The target is a plasmid stabilization system protein from Oscillospiraceae.

Target sequence: MDYRIRYLPVSRQNLDDILKYFSGFYPGTLLRFVMDQRQCIDNLRTQPLMYSVYADFPVYRHIPVGDYIVFYVVNESNRTVEIHRILNGKQNVQSILDKDIV

Starting antibody Fv, numbered sequentially along each chain: VH: QVQLVQSGAEVRKPGASVTVSCKTSGYNFLDGFIVWVRQAPGQGLEWMGVIIVVYDKAYFAQKFKGRVTLTRDTSTSTVFMELSSLRSDDTAIYYCARHIESPDRYDVTATLAFWGQGTLVTVSS VL: DIVMTQSPLSLPVTPGEAASISCRSSQSLLFSDGKSKLDWYLQKPGQSPQLLIYLASNRYTGVPHRFSGSGSGTEFTLKISRVEAEDVGVYYCMQNFRGYTFGQGTKVEIK

In silico complex, binder last:
Amino acid sequence: MDYRIRYLPVSRQNLDDILKYFSGFYPGTLLRFVMDQRQCIDNLRTQPLMYSVYADFPVYRHIPVGDYIVFYVVNESNRTVEIHRILNGKQNVQSILDKDIV
Amino acid sequence: QVQLVQSGAEVRKPGASVTVSCKTSGYNFLDGFIVWVRQAPGQGLEWMGVIIVVYDKAYFAQKFKGRVTLTRDTSTSTVFMELSSLRSDDTAIYYCARHIESPDRYDVTATLAFWGQGTLVTVSS
Amino acid sequence: DIVMTQSPLSLPVTPGEAASISCRSSQSLLFSDGKSKLDWYLQKPGQSPQLLIYLASNRYTGVPHRFSGSGSGTEFTLKISRVEAEDVGVYYCMQNFRGYTFGQGTKVEIK
């Protein structure tokens, strides 16, 4: 059975912000991001462990998509891939992820 | 293989609204986006807007903001363009179009390789 | 907004003759990937537009080799080495660097 994909609310907001940033300015970049991000997320349905652990925060696995990084966690108890954050690699990733970890 | 089939011609009075549908086939409906372009009689091509199908998000040319709504129905693989507050100068052929399928995913382009057959909308007083 | 300017707007040709259509953009279309975001389309009488050239110089699948695109940045050219009767119609350049903008069109006719 395939894993379910669940976007945490903050990751959905991250995605919306990225889409707004590209909208109307760079349609080729927007299209590439949408298609690449979808392909990578779709791969997780059957291969949730396909992408490597993020060394600085090993609770997360990570997917580079263009200039962005998708951070996710595999929850085996309910067979769900949880999308936690989608961040630009130039942002203060460590500070942001520090706040997410309890 | 990729096909975009549009709804039939429409006639409307000024002030009314019209909806044109674009039914897609031959690819995964959620992949990428659909662009809307119109052409008034004897005139050139004019971009109206784009819908990112998977996220149900739409963006519009400045000229059309406030009058155009783009929606989709995933169960029928169909995109809808609604133009409101119609004027006589909205008489045009309306096209939906889809981007090129590139084998090299690193090609950054929004090239429009697949076009619907067009829908004539006539607005007459 | 990026303005796309085509010339000529009307181009009568004799079959077998070469044709050249220019397209100028008000801003550079050269993106950080080294490619110019400029397409060429042909709209034959009574038909939807069809893609000819993308990324300035790439011929789309099934497009005859007599069509070629060139240029970069702000100036682009579509050439037809030997015009055939089936080539009549209106040719549009379109930028997809920032939003979408079509040129005014060049009507190619057999004289």
């Amino acid at each position: 059975m395939d894993y379910r994909i669940r976007y945490l609310p903050v990751s959905r907001q991250n995605l919306d912000d990225i889409l707004k940033y590209f909208s109307g300015f760079y349609p080729g970049t927007l299209l590439r991001f949408v298609m690449d991000q979808r392909q990578c997320i779709d791969n997780l349905r059957t291969q949730p462990l396909m992408y490597s652990v993020y060394a600085d925060f090993p609770v997360y696995r990570h997917i580079p998509v263009g200039d962005y990084i998708v951070f996710y966690v595999v929850n085996e108890s309910n067979r769900t891939v949880e999308i936690h954050r989608i961040l630009n690699g130039k942002q203060n990733v460590q500070s942001i992820l520090d706040k997410d970890i309890v | 293989q990729v096909q975009l089939v549009q709804s039939g011609a429409e006639v409307r009075k000024p002030g009314a609204s019209v909806t044109v549908s674009c039914k897609t086939s031959g690819y995964n409906f959620l992949d990428g986006f659909i662009v809307w372009v119109r052409q008034a009689p004897g005139q050139g091509l004019e971009w109206m807007g784009v819908i990112i199908v998977v996220y149900d998000k739409a963006y519009f040319a400045q000229k059309f903001k406030g009058r155009v709504t783009l929606t989709r129905d995933t169960s029928t693989s169909t995109v809808f363009m609604e133009l409101s507050s119609l004027r006589s100068d909205d008489t045009a052929i309306y096209y939906c179009a889809r981007h090129i399928e590139s084998p090299d995913r690193y090609d950054v382009t929004a090239t429009l390789a697949f076009w619907g057959q067009g829908t004539l909308v006539t607005v007459s007083s | 907004d990026i303005v796309m300017t085509q010339s000529p707007l009307s181009l009568p040709v004799t079959p077998g003759e070469a044709a050249s259509i220019s397209c100028r953009s008000s801003q550079s279309l050269l993106f950080s990937d080294g490619k110019s975001k400029l397409d060429w389309y042909l709209q034959k009488p009574g038909q939807s537009p069809q893609l000819l050239i993308y990324l300035a110089s790439n011929r789309y699948t099934g497009v005859p080799h007599r069509f070629s695109g060139s240029g970069s940045g702000t100036e682009f050219t579509l050439k037809i080495s030997r015009v055939e009767a089936e080539d009549v119609g209106v040719y549009y350049c379109m930028q997809n660097f920032r939003g979408y903008t079509f040129g005014q069109g060049t009507k190619v006719e057999i004289k």

All structures and outcomes below are model predictions, untested by experiment.

## Mutant 1

Heavy-chain Leu30 rests against target Arg38, Phe33 against target Leu31, and Ile52 against target Leu30 and Val34. What happens with Leu30→Ile, Phe33→Ser and Ile52→Leu?

The mutant ranks far worse than its parent, the starting design, and no reliable pose emerges. Serine probably leaves target Leu31 uncovered, though any of the changes could be responsible.

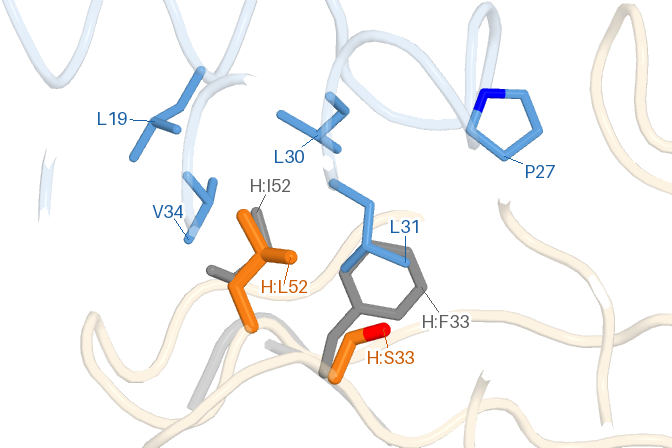
Heavy-chain Ile52→Leu and Phe33→Ser near target Leu30, Leu31 and Val34, with old side chains gray, new ones orange and target residues blue. These views use one predicted model apiece and draw its polar contacts as dashes; the text goes by what most predictions agree on, which may be fewer bonds.

## Mutant 2

Heavy-chain Gly32 grazes target Leu31, Val34 and Met35, while Phe33 packs against Leu31. How do Gly32→Ala and Phe33→His fare?

A much weaker binder is expected, with no dependable pose. Alanine may crowd a tight spot, and polar histidine may suit leucine poorly.

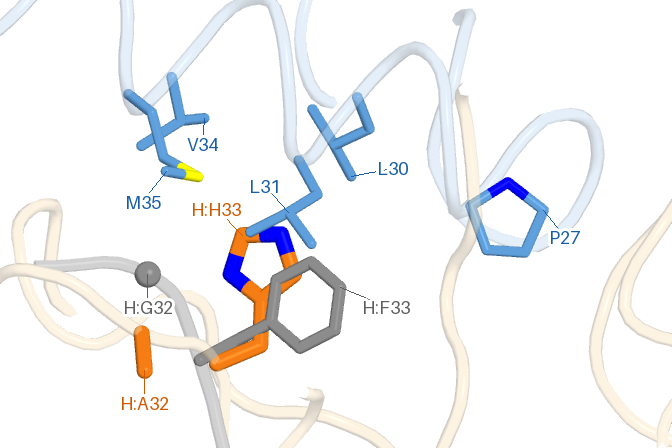
Heavy-chain Phe33→His and Gly32→Ala beside target Leu31, Val34 and Met35.

## Mutant 3

Heavy-chain Ile52 contacts target Leu30 and Val34. Tyr55 lies on target Leu15, Leu19 and Val34 and hydrogen-bonds to Gln37, while Lys57 skims target Arg12, Asp16 and Leu19. What follows from Ile52→Trp, Tyr55→Phe and Lys57→Trp?

The design ranks far worse, and its placement is uncertain. The bulky tryptophans plausibly overfill the space against the target's helices.

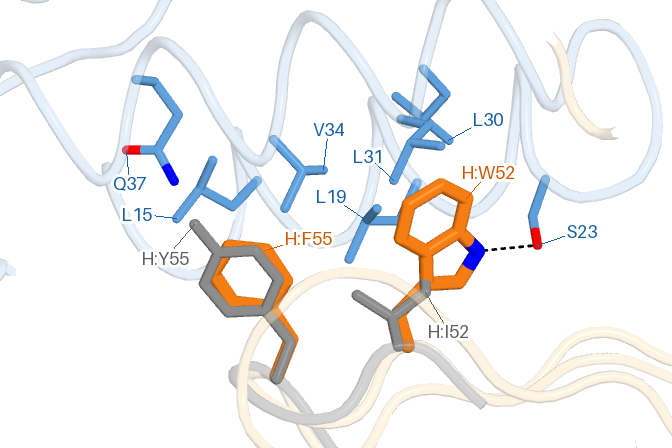
Heavy-chain Tyr55→Phe and Ile52→Trp among target Leu15, Leu19, Leu30, Val34 and Gln37.

## Mutant 4

What if heavy-chain Tyr55→Phe, removing the hydroxyl near target Gln37, is paired with light-chain Phe97→Leu, replacing a ring that leans on target Tyr26?

This mutant ranks better and becomes the parent. Phe55 loses the Gln37 hydrogen bond but keeps its hydrophobic partners, suggesting that the ring matters more than the hydroxyl. Leu97 only brushes target Phe25, Tyr26 and Pro27, and light-chain Arg98 trades packing on Phe25 for a hydrogen bond to the target's Gly24 backbone. Either change could account for the gain.

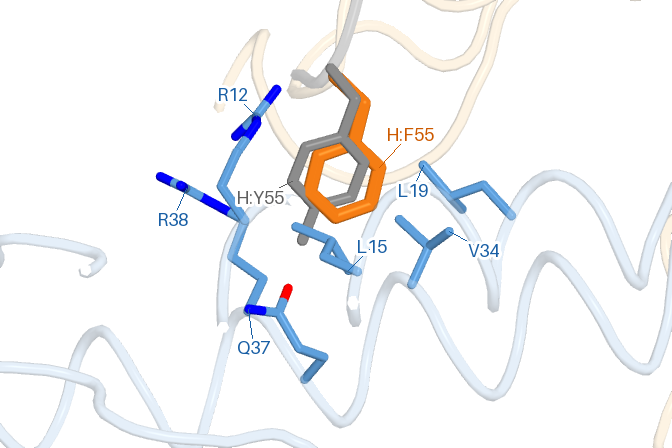
Heavy-chain Tyr55→Phe beside target Leu15, Leu19, Val34 and Gln37.

## Mutant 5

Heavy-chain Phe33 covers target Leu31, Val54 lightly touches target Val34 and Arg38, and Ala110 meets target Pro27. What do Phe33→His, Val54→Ser and Ala110→Leu do?

Predicted binding is much weaker, and no convincing pose is found. Histidine and serine reduce hydrophobic surface, while leucine may be too large beside Pro27.

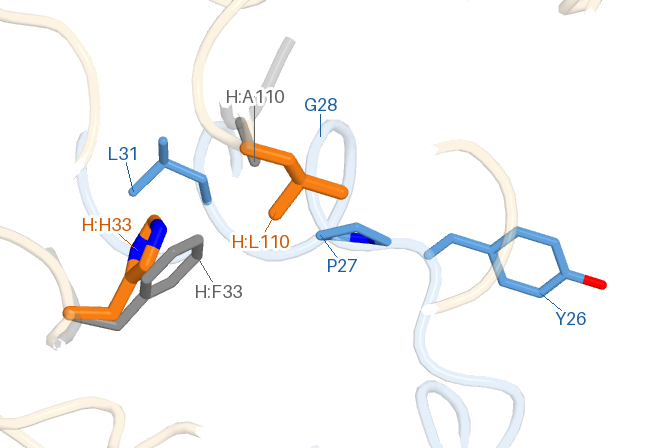
Heavy-chain Ala110→Leu and Phe33→His, overlaid on the parent's pose, near target Pro27 and Leu31.

## Mutant 6

Heavy-chain Phe33 sits on target Leu31, heavy-chain Tyr106 grazes target Arg32, and light-chain Tyr100 lies against target Pro27. How does the combination Phe33→Trp, Tyr106→Ile and Tyr100→Leu rank?

It ranks far worse. Trp33 still reaches Leu31, and Ile106 makes a backbone hydrogen bond to Arg32. However, Leu100 has no stable target contact, and light-chain Arg98 loses its bond to target Gly24. These losses may explain the drop, since aromatic rings pack well against proline.

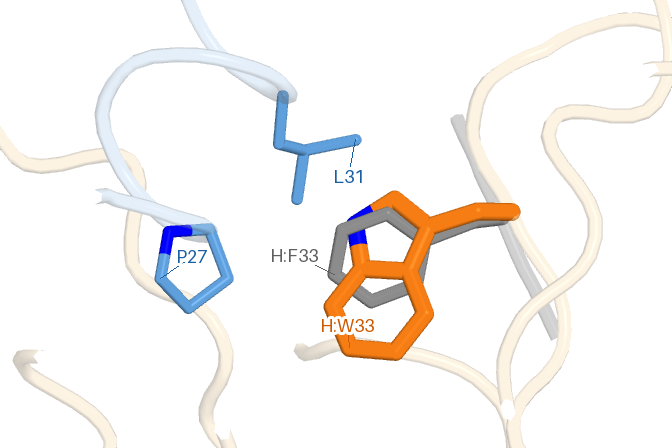
Heavy-chain Phe33→Trp with target Pro27 and Leu31.

## Mutant 7

Heavy-chain Ile52 touches target Leu30 and Val34, and Ala110 touches target Pro27. What is the effect of Ile52→Phe with Ala110→Ser?

The mutant is expected to be a much weaker binder and cannot be placed reliably. A ring may not fit at 52, and serine brings a hydroxyl to a nonpolar contact.

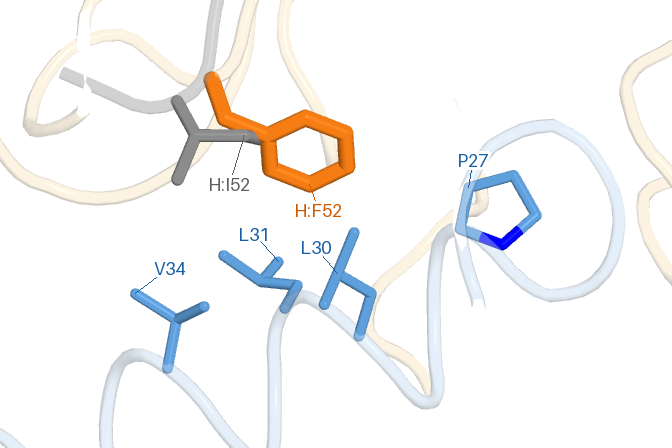
Heavy-chain Ile52→Phe near target Leu30, Leu31 and Val34.

## Mutant 8

Heavy-chain Phe33, Ile52 and Phe55 together cover target Leu31, Leu30, Val34, Leu15 and Leu19. What comes of Phe33→Tyr, Ile52→Leu and Phe55→Val?

The ranking is far worse, with no trustworthy pose. Valine probably falls short of the leucines that Phe55 reached. The added hydroxyl at 33 or altered branching at 52 could also contribute.

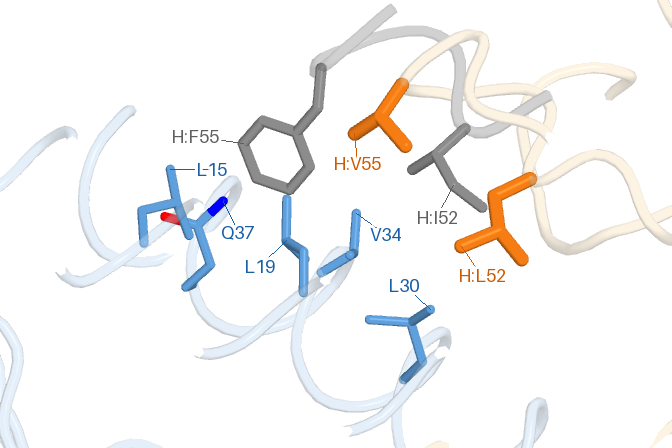
Heavy-chain Phe55→Val and Ile52→Leu with target Leu15, Leu19, Leu30 and Val34.

## Mutant 9

Heavy-chain Leu30 lies along target Arg38, and Phe55 against target Leu15, Leu19 and Val34. How does moving a ring, through Leu30→Tyr and Phe55→Leu, turn out?

Much weaker binding is predicted, and the pose is unresolved. Leucine may fail to reproduce the flat ring's packing, or tyrosine may crowd Arg38.

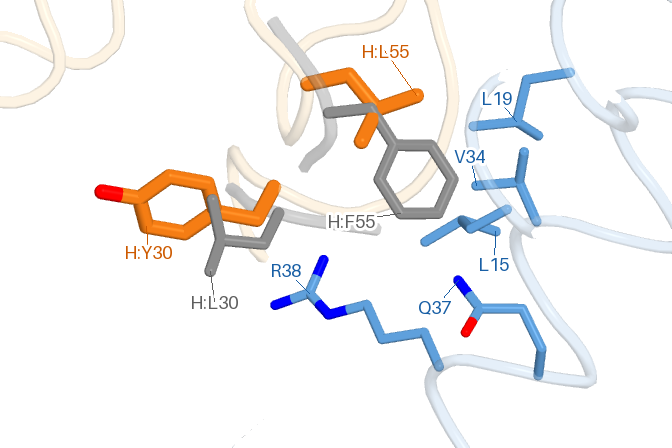
Heavy-chain Phe55→Leu and Leu30→Tyr near target Leu15, Leu19, Val34 and Arg38.

## Mutant 10

Heavy-chain Phe33 contacts target Leu31, and light-chain Arg98 hydrogen-bonds to the target's Gly24 backbone. Where do Phe33→Gln and Arg98→Tyr leave the design?

It ranks far worse. Gln33 still meets Leu31, Tyr98 packs on target Tyr26 instead of bonding to Gly24, and heavy-chain Leu30 leaves target Arg38. The new aromatic contact seemingly cannot offset those losses and a polar group facing Leu31.

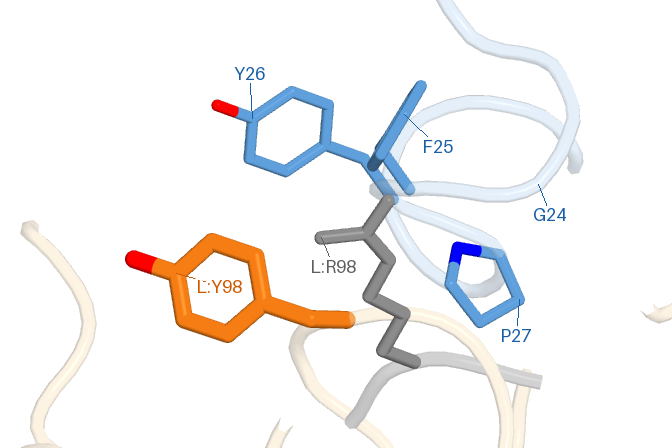
Light-chain Arg98→Tyr beside target Gly24, Phe25, Tyr26 and Pro27.

## Mutant 11

Heavy-chain Ile52 rests on target Leu30 and Val34. Heavy-chain Val108 now only skims target Gly28 and Arg32, as light-chain Asn96 does target Pro27. What happens with Ile52→Val, Val108→Ile and Asn96→Leu?

The mutant is expected to be a much stronger binder and becomes the parent. Val52 keeps the same partners, Ile108 packs against target Leu31, Arg32 and Met35, and Leu96 settles on target Tyr26. Turning glancing contacts into hydrophobic packing likely helps, although no change is tested alone.

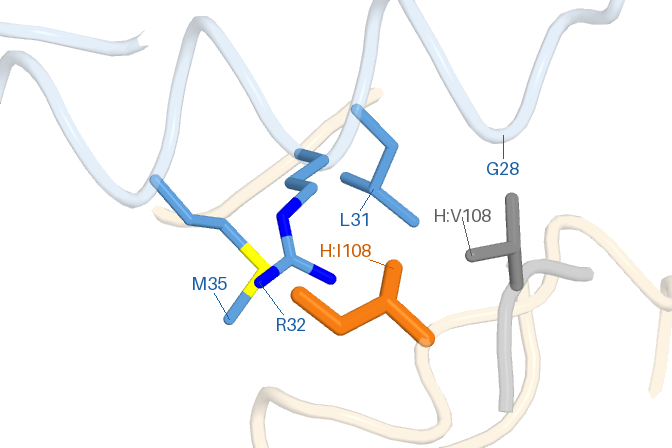
Heavy-chain Val108→Ile near target Leu31, Arg32 and Met35, with the earlier binder overlaid on the mutant's pose.

## Mutant 12

Heavy-chain Phe55 now contacts target Leu15 and Leu19, and its backbone hydrogen-bonds to target Arg12. Ile108 covers target Leu31, Arg32 and Met35. How do Phe55→Ile and Ile108→Thr compare?

They rank far worse, leaving no reliable pose. Both shrink a side chain on a hydrophobic patch, and threonine adds polarity, so poorer packing is plausible.

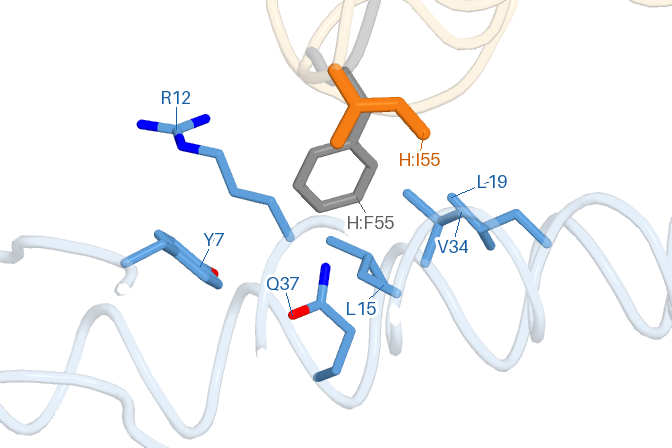
Heavy-chain Phe55→Ile near target Arg12, Leu15 and Leu19.

## Mutant 13

Heavy-chain Gly32 brushes target Leu31, heavy-chain Ala110 abuts target Pro27, and light-chain Leu96 lies on target Tyr26. What results from Gly32→Arg, Ala110→Leu and Leu96→Ile?

A much weaker binder is predicted, with uncertain placement. Crowding at 32 or 110 would fit the earlier mutants at those positions, while the effect of Ile96 stays unclear.

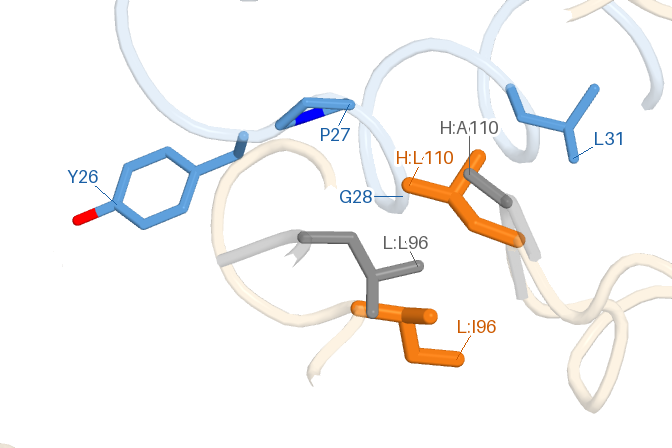
Heavy-chain Ala110→Leu and light-chain Leu96→Ile around target Tyr26 and Pro27.

## Mutant 14

Heavy-chain Phe55 meets target Arg12, Leu15 and Leu19, and Tyr59 spans target Leu19, Lys20 and Ser23. Light-chain Lys37 packs against and hydrogen-bonds to target Tyr26. What about Phe55→Leu, Tyr59→Asp and Lys37→Arg?

This mutant ranks far worse and has no settled pose. Removing both rings probably uncovers Leu19, and arginine may not reproduce lysine's geometry.

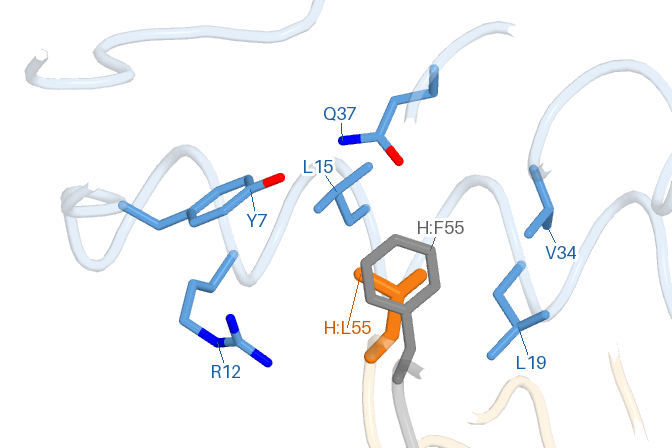
Heavy-chain Phe55→Leu beside target Arg12, Leu15 and Leu19.

## Mutant 15

Heavy-chain Tyr59 lies across target Leu19, Lys20 and Ser23, heavy-chain Ile108 across target Leu31, Arg32 and Met35, and light-chain Phe31 on target Tyr26. What do Tyr59→Phe, Ile108→Val and Phe31→Leu bring?

Binding is expected to be much weaker, and no dependable pose appears. Each change trims a contacting side chain, so small losses may add up. The parent's contacts show no specific role for the Tyr59 hydroxyl.

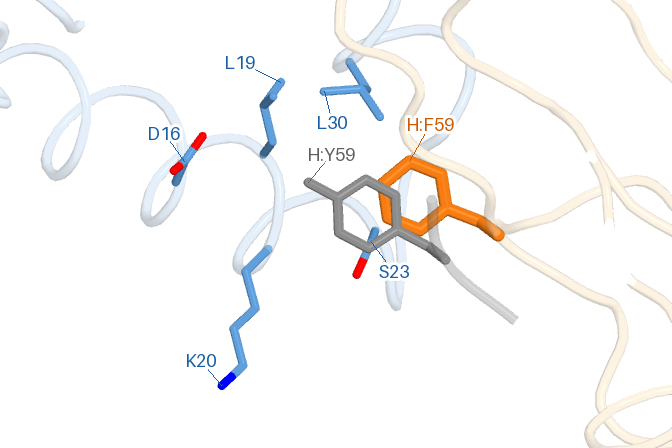
Heavy-chain Tyr59→Phe with target Leu19, Lys20 and Ser23.

## Mutant 16

Heavy-chain Leu30 packs on target Arg38 and bonds to it through the backbone. Phe33 covers target Pro27 and Leu31, and Tyr59 covers target Leu19, Lys20 and Ser23. How do Leu30→Met, Phe33→Leu and Tyr59→Ser perform?

The design ranks far worse, without a credible pose. The lost aromatic surface is a likely cause, though methionine may also contribute.

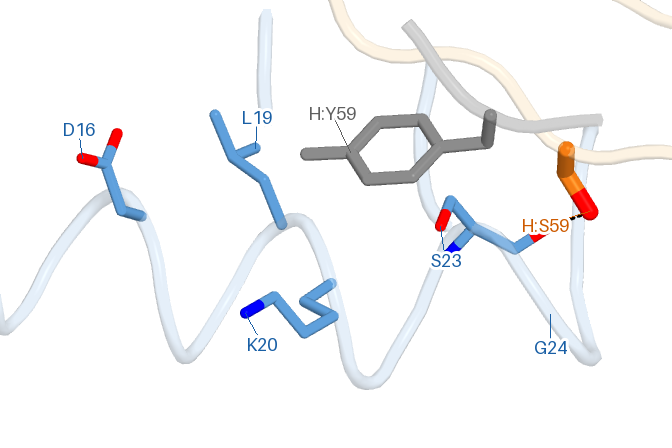
Heavy-chain Tyr59→Ser near target Leu19, Lys20 and Ser23.

## What the predictions favor

The best design is mutant 11, which ranks far better than the start and has a confidently predicted interface. It carries heavy-chain Ile52→Val, Tyr55→Phe and Val108→Ile, with light-chain Asn96→Leu and Phe97→Leu.

Final sequence: VH: QVQLVQSGAEVRKPGASVTVSCKTSGYNFLDGFIVWVRQAPGQGLEWMGVIVVVFDKAYFAQKFKGRVTLTRDTSTSTVFMELSSLRSDDTAIYYCARHIESPDRYDITATLAFWGQGTLVTVSS VL: DIVMTQSPLSLPVTPGEAASISCRSSQSLLFSDGKSKLDWYLQKPGQSPQLLIYLASNRYTGVPHRFSGSGSGTEFTLKISRVEAEDVGVYYCMQLLRGYTFGQGTKVEIK

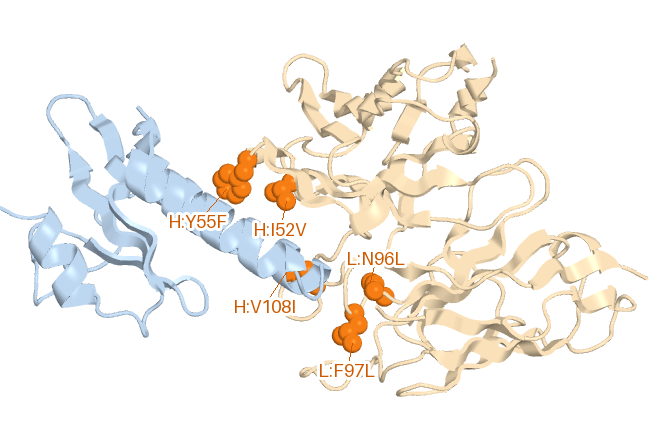
The final complex, with the target pale blue, the binder pale orange and side chains that differ from the start as orange spheres.

The predictions favor close hydrophobic packing along the target's helices. In the heavy chain, that means phenylalanine at 33 on target Pro27 and Leu31, phenylalanine at 55 on target Leu15 and Leu19, and tyrosine at 59 alongside. Position 52 suits a compact β-branched residue against target Leu30 and Val34, and 108 suits isoleucine reaching target Leu31 and Met35. At the edges, heavy-chain Leu30 packs on target Arg38, while heavy-chain Asp31 and Lys57 form salt bridges with target Arg38 and Asp16, respectively.

Around the target's Tyr26 loop, the favored light chain offers Phe31, Lys37 and Leu96 to Tyr26, a backbone hydrogen bond from Leu97, and the Tyr100 ring to Pro27.

Because changes always come in groups, single-position preferences remain inferences. In the heavy chain, the predictions argue against replacing Phe33 or Tyr59, removing the ring at 55, placing leucine or an aromatic at 52, shrinking Ile108, and enlarging Gly32 or Ala110.